The surface this antibody Fv covers on its target, a DUF3862 domain-containing protein from Gammaproteobacteria, is made of strands, their neighbouring loops and a little helix, with charged side chains scattered among nonpolar ones.

Target sequence: MKFKNVLFMLSAIMLLSACSKLTKDNYQQLEVGMSEGEVKAILGSADNCSQNIGTLTCVWGDEESKHIKVRFIADAAITFSNNGL

Starting binder: VH: QVQLVQSGAEVKKPGASVKVSCKASGYSSAPSFINWMRQAPGQGLEWMGWIRVYRGVTTYADKFQGRVTFTLDTSISTAYMELSRLRSDDTAVYYCARTEYYYSDGPSIRVIWGQGTLVTVSS VL: DVVMTQSPLSLPVTLGQPASISCRSSQSFLNSYRSTYIHWYLQKPGQSPQLLIYLLSNRASGVPDRFSGSGSGTDFTLKISRVEAEDVGVYYCMQIVEKPYTFGQGTKLEIK

Predicted structure:
Amino acid sequence: MKFKNVLFMLSAIMLLSACSKLTKDNYQQLEVGMSEGEVKAILGSADNCSQNIGTLTCVWGDEESKHIKVRFIADAAITFSNNGL
Amino acid sequence: QVQLVQSGAEVKKPGASVKVSCKASGYSSAPSFINWMRQAPGQGLEWMGWIRVYRGVTTYADKFQGRVTFTLDTSISTAYMELSRLRSDDTAVYYCARTEYYYSDGPSIRVIWGQGTLVTVSS
Amino acid sequence: DVVMTQSPLSLPVTLGQPASISCRSSQSFLNSYRSTYIHWYLQKPGQSPQLLIYLLSNRASGVPDRFSGSGSGTDFTLKISRVEAEDVGVYYCMQIVEKPYTFGQGTKLEIK
Repeated sequence: MKFKNVLFMLSAIMLLSACSKLTKDNYQQLEVGMSEGEVKAILGSADNCSQNIGTLTCVWGDEESKHIKVRFIADAAITFSNNGL
Repeated sequence: QVQLVQSGAEVKKPGASVKVSCKASGYSSAPSFINWMRQAPGQGLEWMGWIRVYRGVTTYADKFQGRVTFTLDTSISTAYMELSRLRSDDTAVYYCARTEYYYSDGPSIRVIWGQGTLVTVSS
Repeated sequence: DVVMTQSPLSLPVTLGQPASISCRSSQSFLNSYRSTYIHWYLQKPGQSPQLLIYLLSNRASGVPDRFSGSGSGTDFTLKISRVEAEDVGVYYCMQIVEKPYTFGQGTKLEIK
């Protein structure tokens, strides 16, 4: 019981944390010029980041469904988009 | 098109403070940062830090931490750099430079420099 | 702090000939999306610096296509395919990978 209960609780904590961060309220806190660290302080760790032509694009959530996407240049957030919030 | 006009040259004694202004003229809605650099006579460029135009968040190079303060007065489109406890080796031309960020077909950056302000520190 | 070391520091060039300026960082920028965060500036005599190349290889507005930037890791290069009289001045590389942002010492280009 003890090992299975610890694993179940850790899984539940992870799911709650991820779901609670993809919200309209959190999206509205994002501002142009924020660093990658400042955005992560609001949204947590990104699920995927890719580099293209001197930019970093990070996605929180699933790009095909509920997500927030932020593009950075020189550690400054330049554009944001979302879906399904 | 944005232009930056800085305040005039200053002569200071060691231990004093100096406050250099950097006024933006023209229009730009682009996200931007005001960088401050200095250049000692006959020497290269040194980055002192920046201030984010929106919300005024500052970053200072460690060398200047505790001696330099960046501020904005958005009502008159003016940035300020104040350097305290001046020493003779603070003699330099001080520059503000506005970095503007764009994205359309890819990343684009524009940097607009002020004309520079000579600060001379002598006894 | 990341040290940017330029070579050469003095670069006399005959009009119409190519020029190349090297900039080396004290640490590698590989495995970072910021690996391209190198700018090049020209400071003409008596003027403020002006941006030539941003993010490794992009020309700033109004910069002729005879200027190009390249490099990776620790080694970065500015090239001028044919030097013109208006190219006289001091060239600086600048890294915006890690704070504090730092410049190279400068390369003075002169027409000989």

Numbering runs sequentially along each chain, and binder residues are marked VH or VL. At the start, CDR-H3 lies over target I73, CDR-H1 and CDR-H2 meet the loop around target G33, and CDR-L1 reaches target E36, Q51 and D75. Every structure and outcome here is computed, and none has been confirmed by experiment. Each candidate is compared with the template, the best design so far.

Which way does binding move with VH Y101L and VH P107L, both in CDR-H3? It is predicted to deteriorate. The tyrosine rests on target I73, A74, A76 and I78, which its replacement only grazes, while VH L107 trades target T55 for G54. Losing the ring's coverage is a plausible cost, though either change could be responsible.

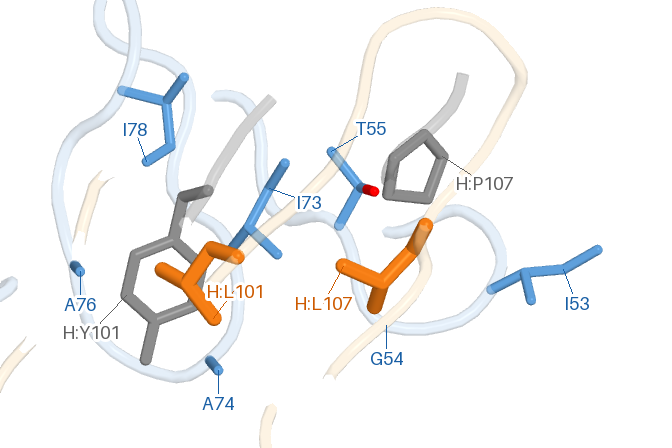
VH Y101L and P107L near target T55, I73 and I78, with old side chains gray, new ones orange and target residues blue. Each close-up shows one of several predicted models, with close polar atoms joined by dashes; the text counts only contacts that most of the models share.

Could VH R52F in CDR-H2 and VL L55I in CDR-L2 give a tighter hold? No, the predicted hold is far looser. The arginine hydrogen-bonds to the target G33 backbone and forms a salt bridge with target E38, and phenylalanine's side chain can do neither. VL L55 makes little contact, so suspicion falls on the arginine's loss, but the candidate cannot be placed reliably.

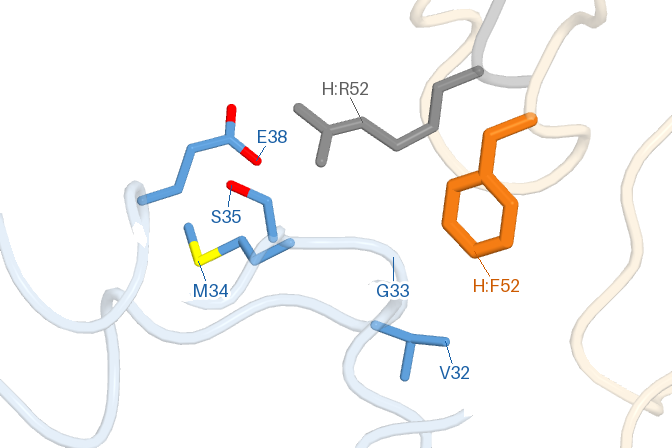
VH R52F beside target G33, M34 and E38.

Do VH F33N in CDR-H1 and VL S32A in CDR-L1 make the association less stable? Yes, modelled stability falls. The phenylalanine lies against target G33 and A76, and the serine just brushes target Q51. The new arrangement is too uncertain to show what their replacements do.

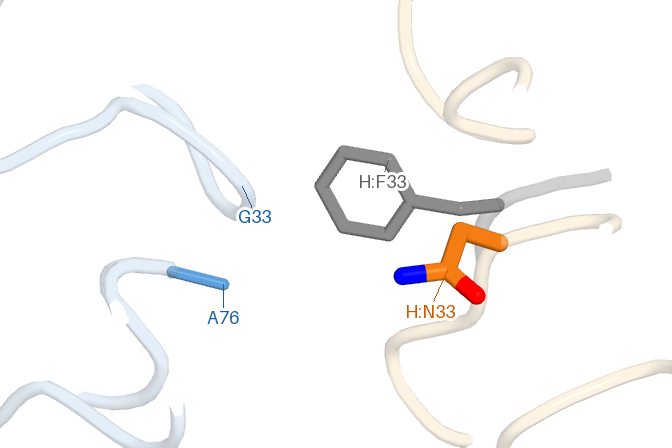
VH F33N beside target G33 and A76.

Would a candidate with VH Y54E in CDR-H2 and VL Y37F in CDR-L1 be preferred? No, the template is predicted to bind better. VH Y54 leans on target E31, whose charge may repel a glutamate. VL F37 still touches target A74 but lacks the hydroxyl that bonded to its backbone. Either loss could matter.

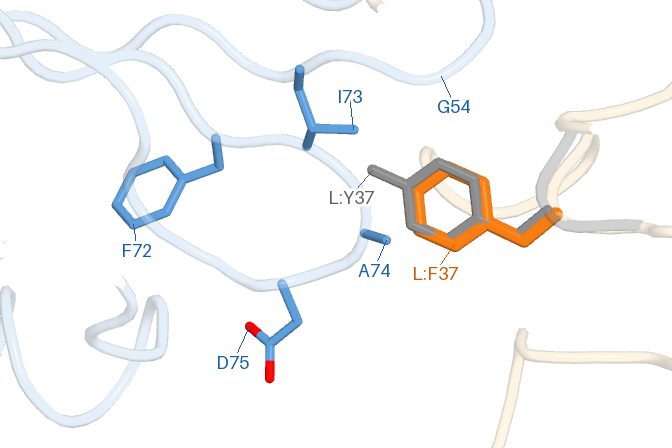
VL Y37F near target G54, A74 and D75.

Is VH Y101R alone beneficial, detrimental or neutral? Strongly detrimental, in the prediction. No dependable complex emerges, but the tyrosine's partners, target I73, A74, A76 and I78, are all nonpolar and probably suit a ring better than a flexible, charged side chain.

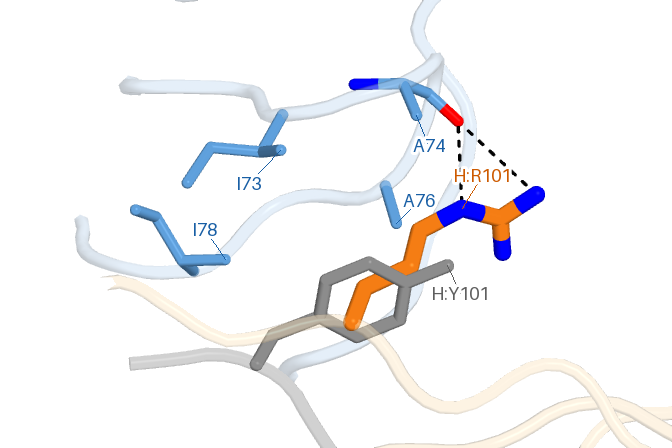
VH Y101R with target I73, A74, A76 and I78.

Would adopting VL Y33E and VL Y37F, both in CDR-L1, improve the binder? No, it is a predicted setback. VL E33 keeps its backbone bond to target Q51 but loses the tyrosine's hydrogen bond to target E36 and its contact with target L56. VL F37 again gives up the bond to target A74, so the blame cannot be divided.

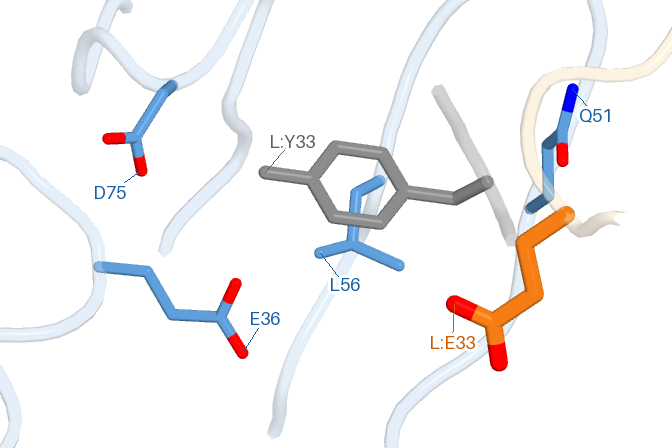
VL Y33E among target E36, Q51 and L56.

In which direction do VH P107E and VL L55V take binding? Sharply downward, as modelled. The proline sits on target T55 and I73, while the leucine skims target G54 and I73. A charge may be unwelcome on this uncharged patch, though there is no trustworthy structure to check.

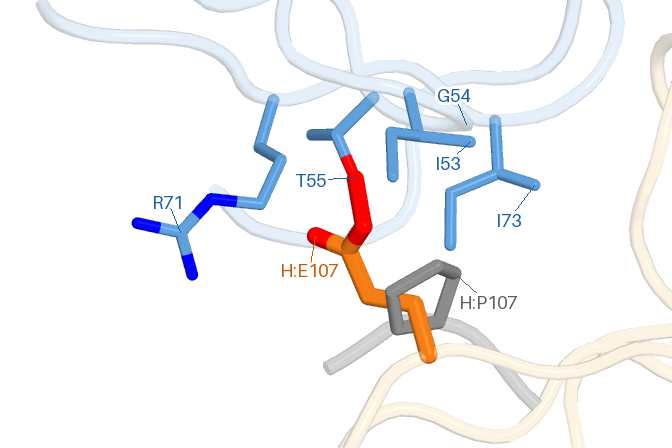
VH P107E near target G54, T55 and I73.

Could VH F33S with VH Y101F tighten the hold? No, it is expected to loosen. VH F101 keeps most of the tyrosine's partners, but the small serine loses touch with target G33 and A76, and VH I109 comes off target I73. The vacated space may explain part of the decline.

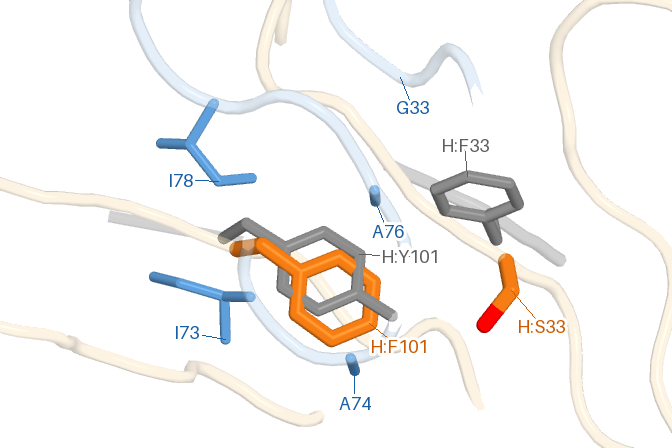
VH Y101F and F33S with target G33, I73, A76 and I78.

Do VH F33R and VH Y103D, the latter in CDR-H3, destabilize the association? No, it is predicted to become more stable, and this candidate becomes the template. The arginine keeps contact with target A76 and adds hydrogen bonds to the backbone of target G33 and D75. The aspartate forms a salt bridge with target R71, where tyrosine only rested, and still touches target I73. Both add polar partnerships, and neither can take sole credit.

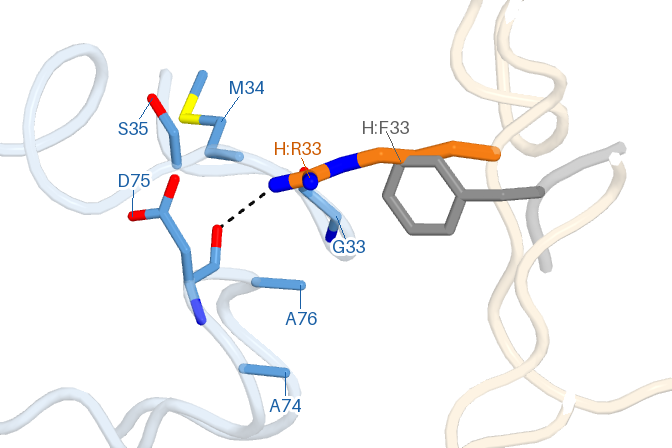
VH F33R beside target G33, D75 and A76.

Would VH P107A with VH S108L, neighbours in CDR-H3, be preferred over this template? No, predicted binding is about equal, and the template stays. The alanine gives up target T55 but gains a backbone bond with target I53, perhaps an even trade. The serine scarcely reaches target I73, and the leucine finds no lasting partner.

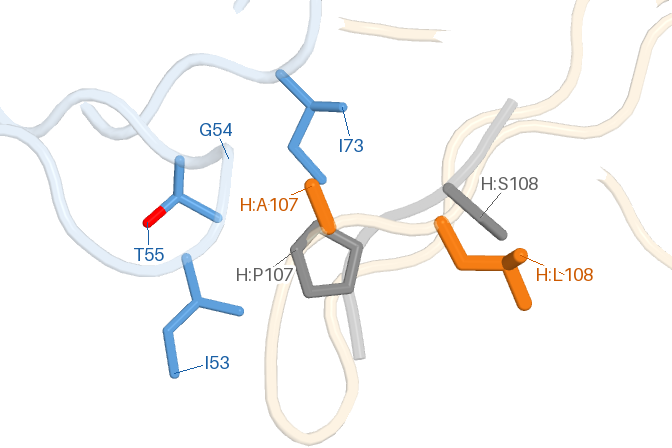
VH P107A and S108L near target I53, T55 and I73.

Which label fits VH P107Y: beneficial, detrimental or neutral? Detrimental, by a large computed margin. Tyrosine keeps the proline's contacts with target G54, T55 and I73 and adds a hydrogen bond to the target I53 backbone. These contacts do not explain the loss, although the ring's bulk might strain the loop.

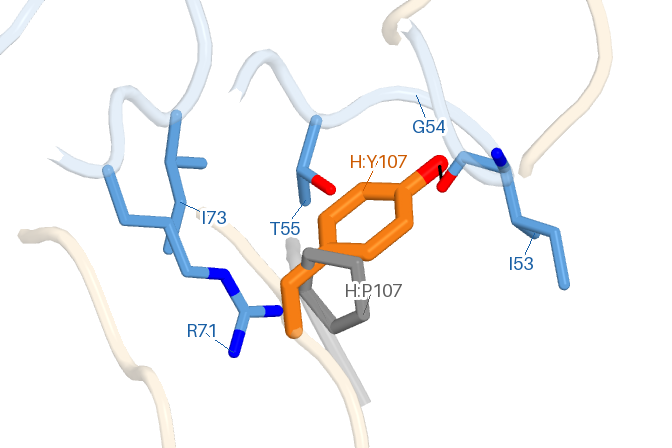
VH P107Y with target I53, G54, T55 and I73.

Would swapping the template for a candidate with VH Y54W and VH S108Y be an improvement? No, it is predicted to be a lateral move, and neither change is kept. Tryptophan leans on target E31 much as tyrosine did, and VH Y108 remains at the fringe of target I73.

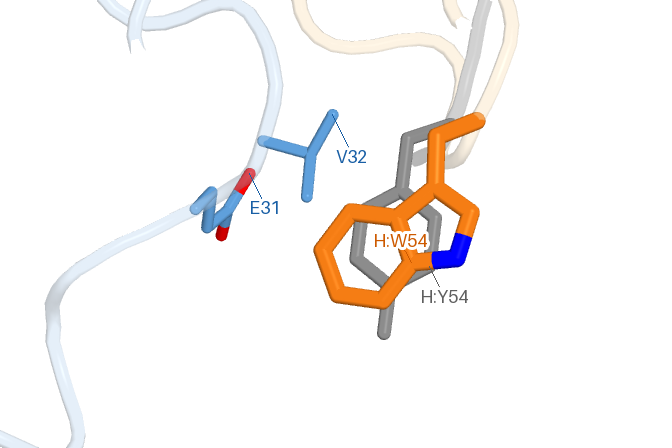
VH Y54W beside target E31 and V32.

Which way does binding go with VH P107G? It is predicted to improve, and the change joins the template. Glycine itself hardly touches the proline's former partners, but its neighbour VH G106 now bonds backbone to backbone with target G54 and T55. Removing the side chain altogether probably lets the loop settle against the target's main chain.

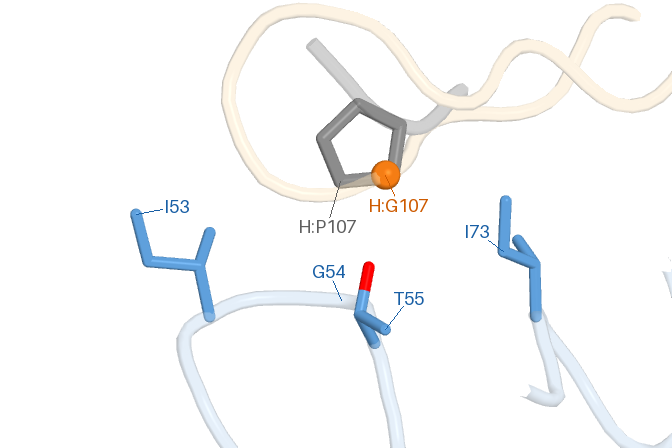
VH P107G near target G54, T55 and I73.

Could VH R33Y give a tighter hold? No, the computed hold is much looser. Tyrosine keeps the bond to the target G33 backbone but loses the bond to target D75 and the contact with target A76, and VH G106 lets go of target T55. Arginine's ability to bridge two target loops seems to matter.

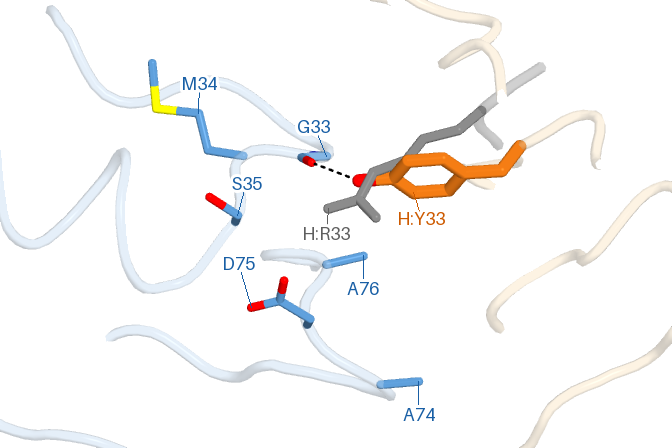
VH R33Y beside target G33, D75 and A76.

Do VH R52N and VH D105Y, the latter in CDR-H3, make the association less stable? Yes, predicted stability drops steeply. Asparagine bonds to the target V32 backbone but cannot replace the salt bridges that arginine makes with both target E31 and E38 in this template. VH D105 only brushes target I53 and its replacement has no regular partner, so the lost bridges are the likelier cause.

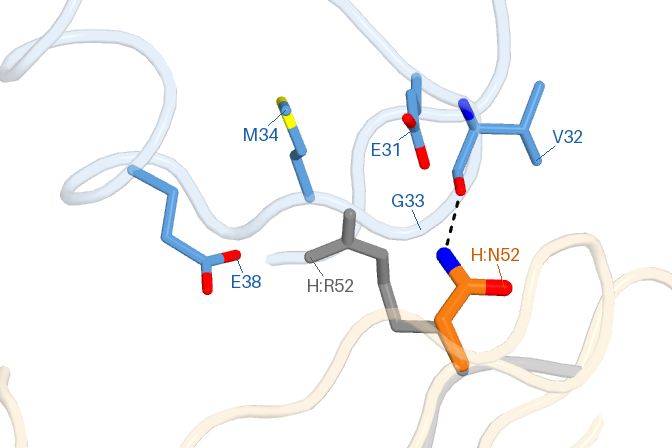
VH R52N among target E31, V32 and E38.

Would VH V57T in CDR-H2 with VH R110K in CDR-H3 be preferred? Yes, this candidate is predicted to bind better and becomes the template. Threonine is about the size of valine, but its hydroxyl turns a glancing contact with target E31 into a hydrogen bond. Neither residue at VH 110 engages the target consistently, which points to the threonine, though it is not tested alone.

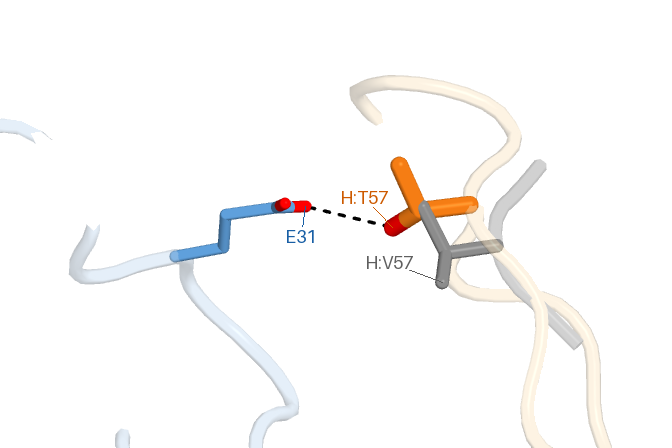
VH V57T beside target E31.

Are VH G107L and VH S108Y together beneficial, detrimental or neutral? Detrimental, as modelled, so the template stays. Leucine rests on target G54, T55 and I73, but VH G106 loses its bonds to the main chain of target G54 and T55, and VH Y108 finds no firm contact. The leucine probably props the loop away from the target.

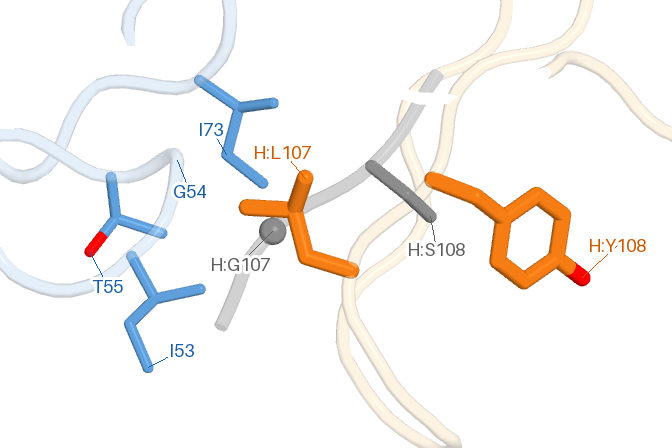
VH G107L and S108Y near target G54, T55 and I73.

The best design overall carries VH F33R, V57T, Y103D, P107G and R110K, with VL unchanged. It is predicted to bind far better than the start, through a confidently modelled interface.

Final binder: VH: QVQLVQSGAEVKKPGASVKVSCKASGYSSAPSRINWMRQAPGQGLEWMGWIRVYRGTTTYADKFQGRVTFTLDTSISTAYMELSRLRSDDTAVYYCARTEYYDSDGGSIKVIWGQGTLVTVSS VL: DVVMTQSPLSLPVTLGQPASISCRSSQSFLNSYRSTYIHWYLQKPGQSPQLLIYLLSNRASGVPDRFSGSGSGTDFTLKISRVEAEDVGVYYCMQIVEKPYTFGQGTKLEIK

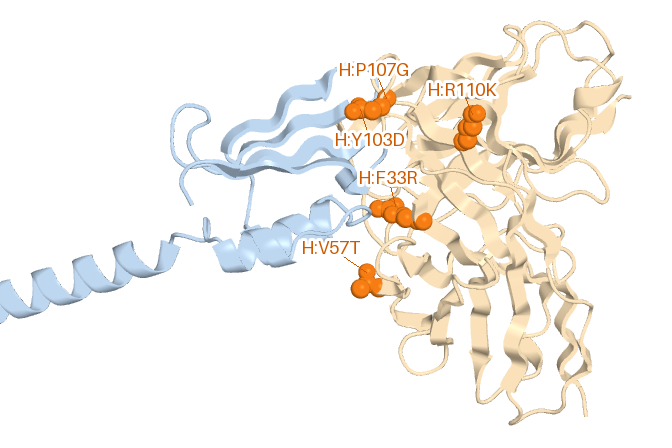
The final complex, with the target pale blue, the binder pale orange and the side chains that differ from the start as orange spheres.

Against this target, the predictions favor an aromatic ring at VH 101 over the nonpolar patch of target I73, A76 and I78, surrounded by well-matched polar groups. These are arginine at VH 33 for the backbone of target G33 and D75, arginine at VH 52 for target E31 and E38, and probably aspartate at VH 103 for target R71 and threonine at VH 57 for target E31. They also favor glycine at VH 107, so that CDR-H3 can pair with the target's main chain, and keeping the tyrosines at VL 33 and 37, whose hydroxyls both end up bonded to target E36. They argue against bulk or negative charge at VH 107, arginine at VH 101, giving up the arginines at VH 33 and 52, and, more tentatively, placing acidic side chains opposite target E31 or E36.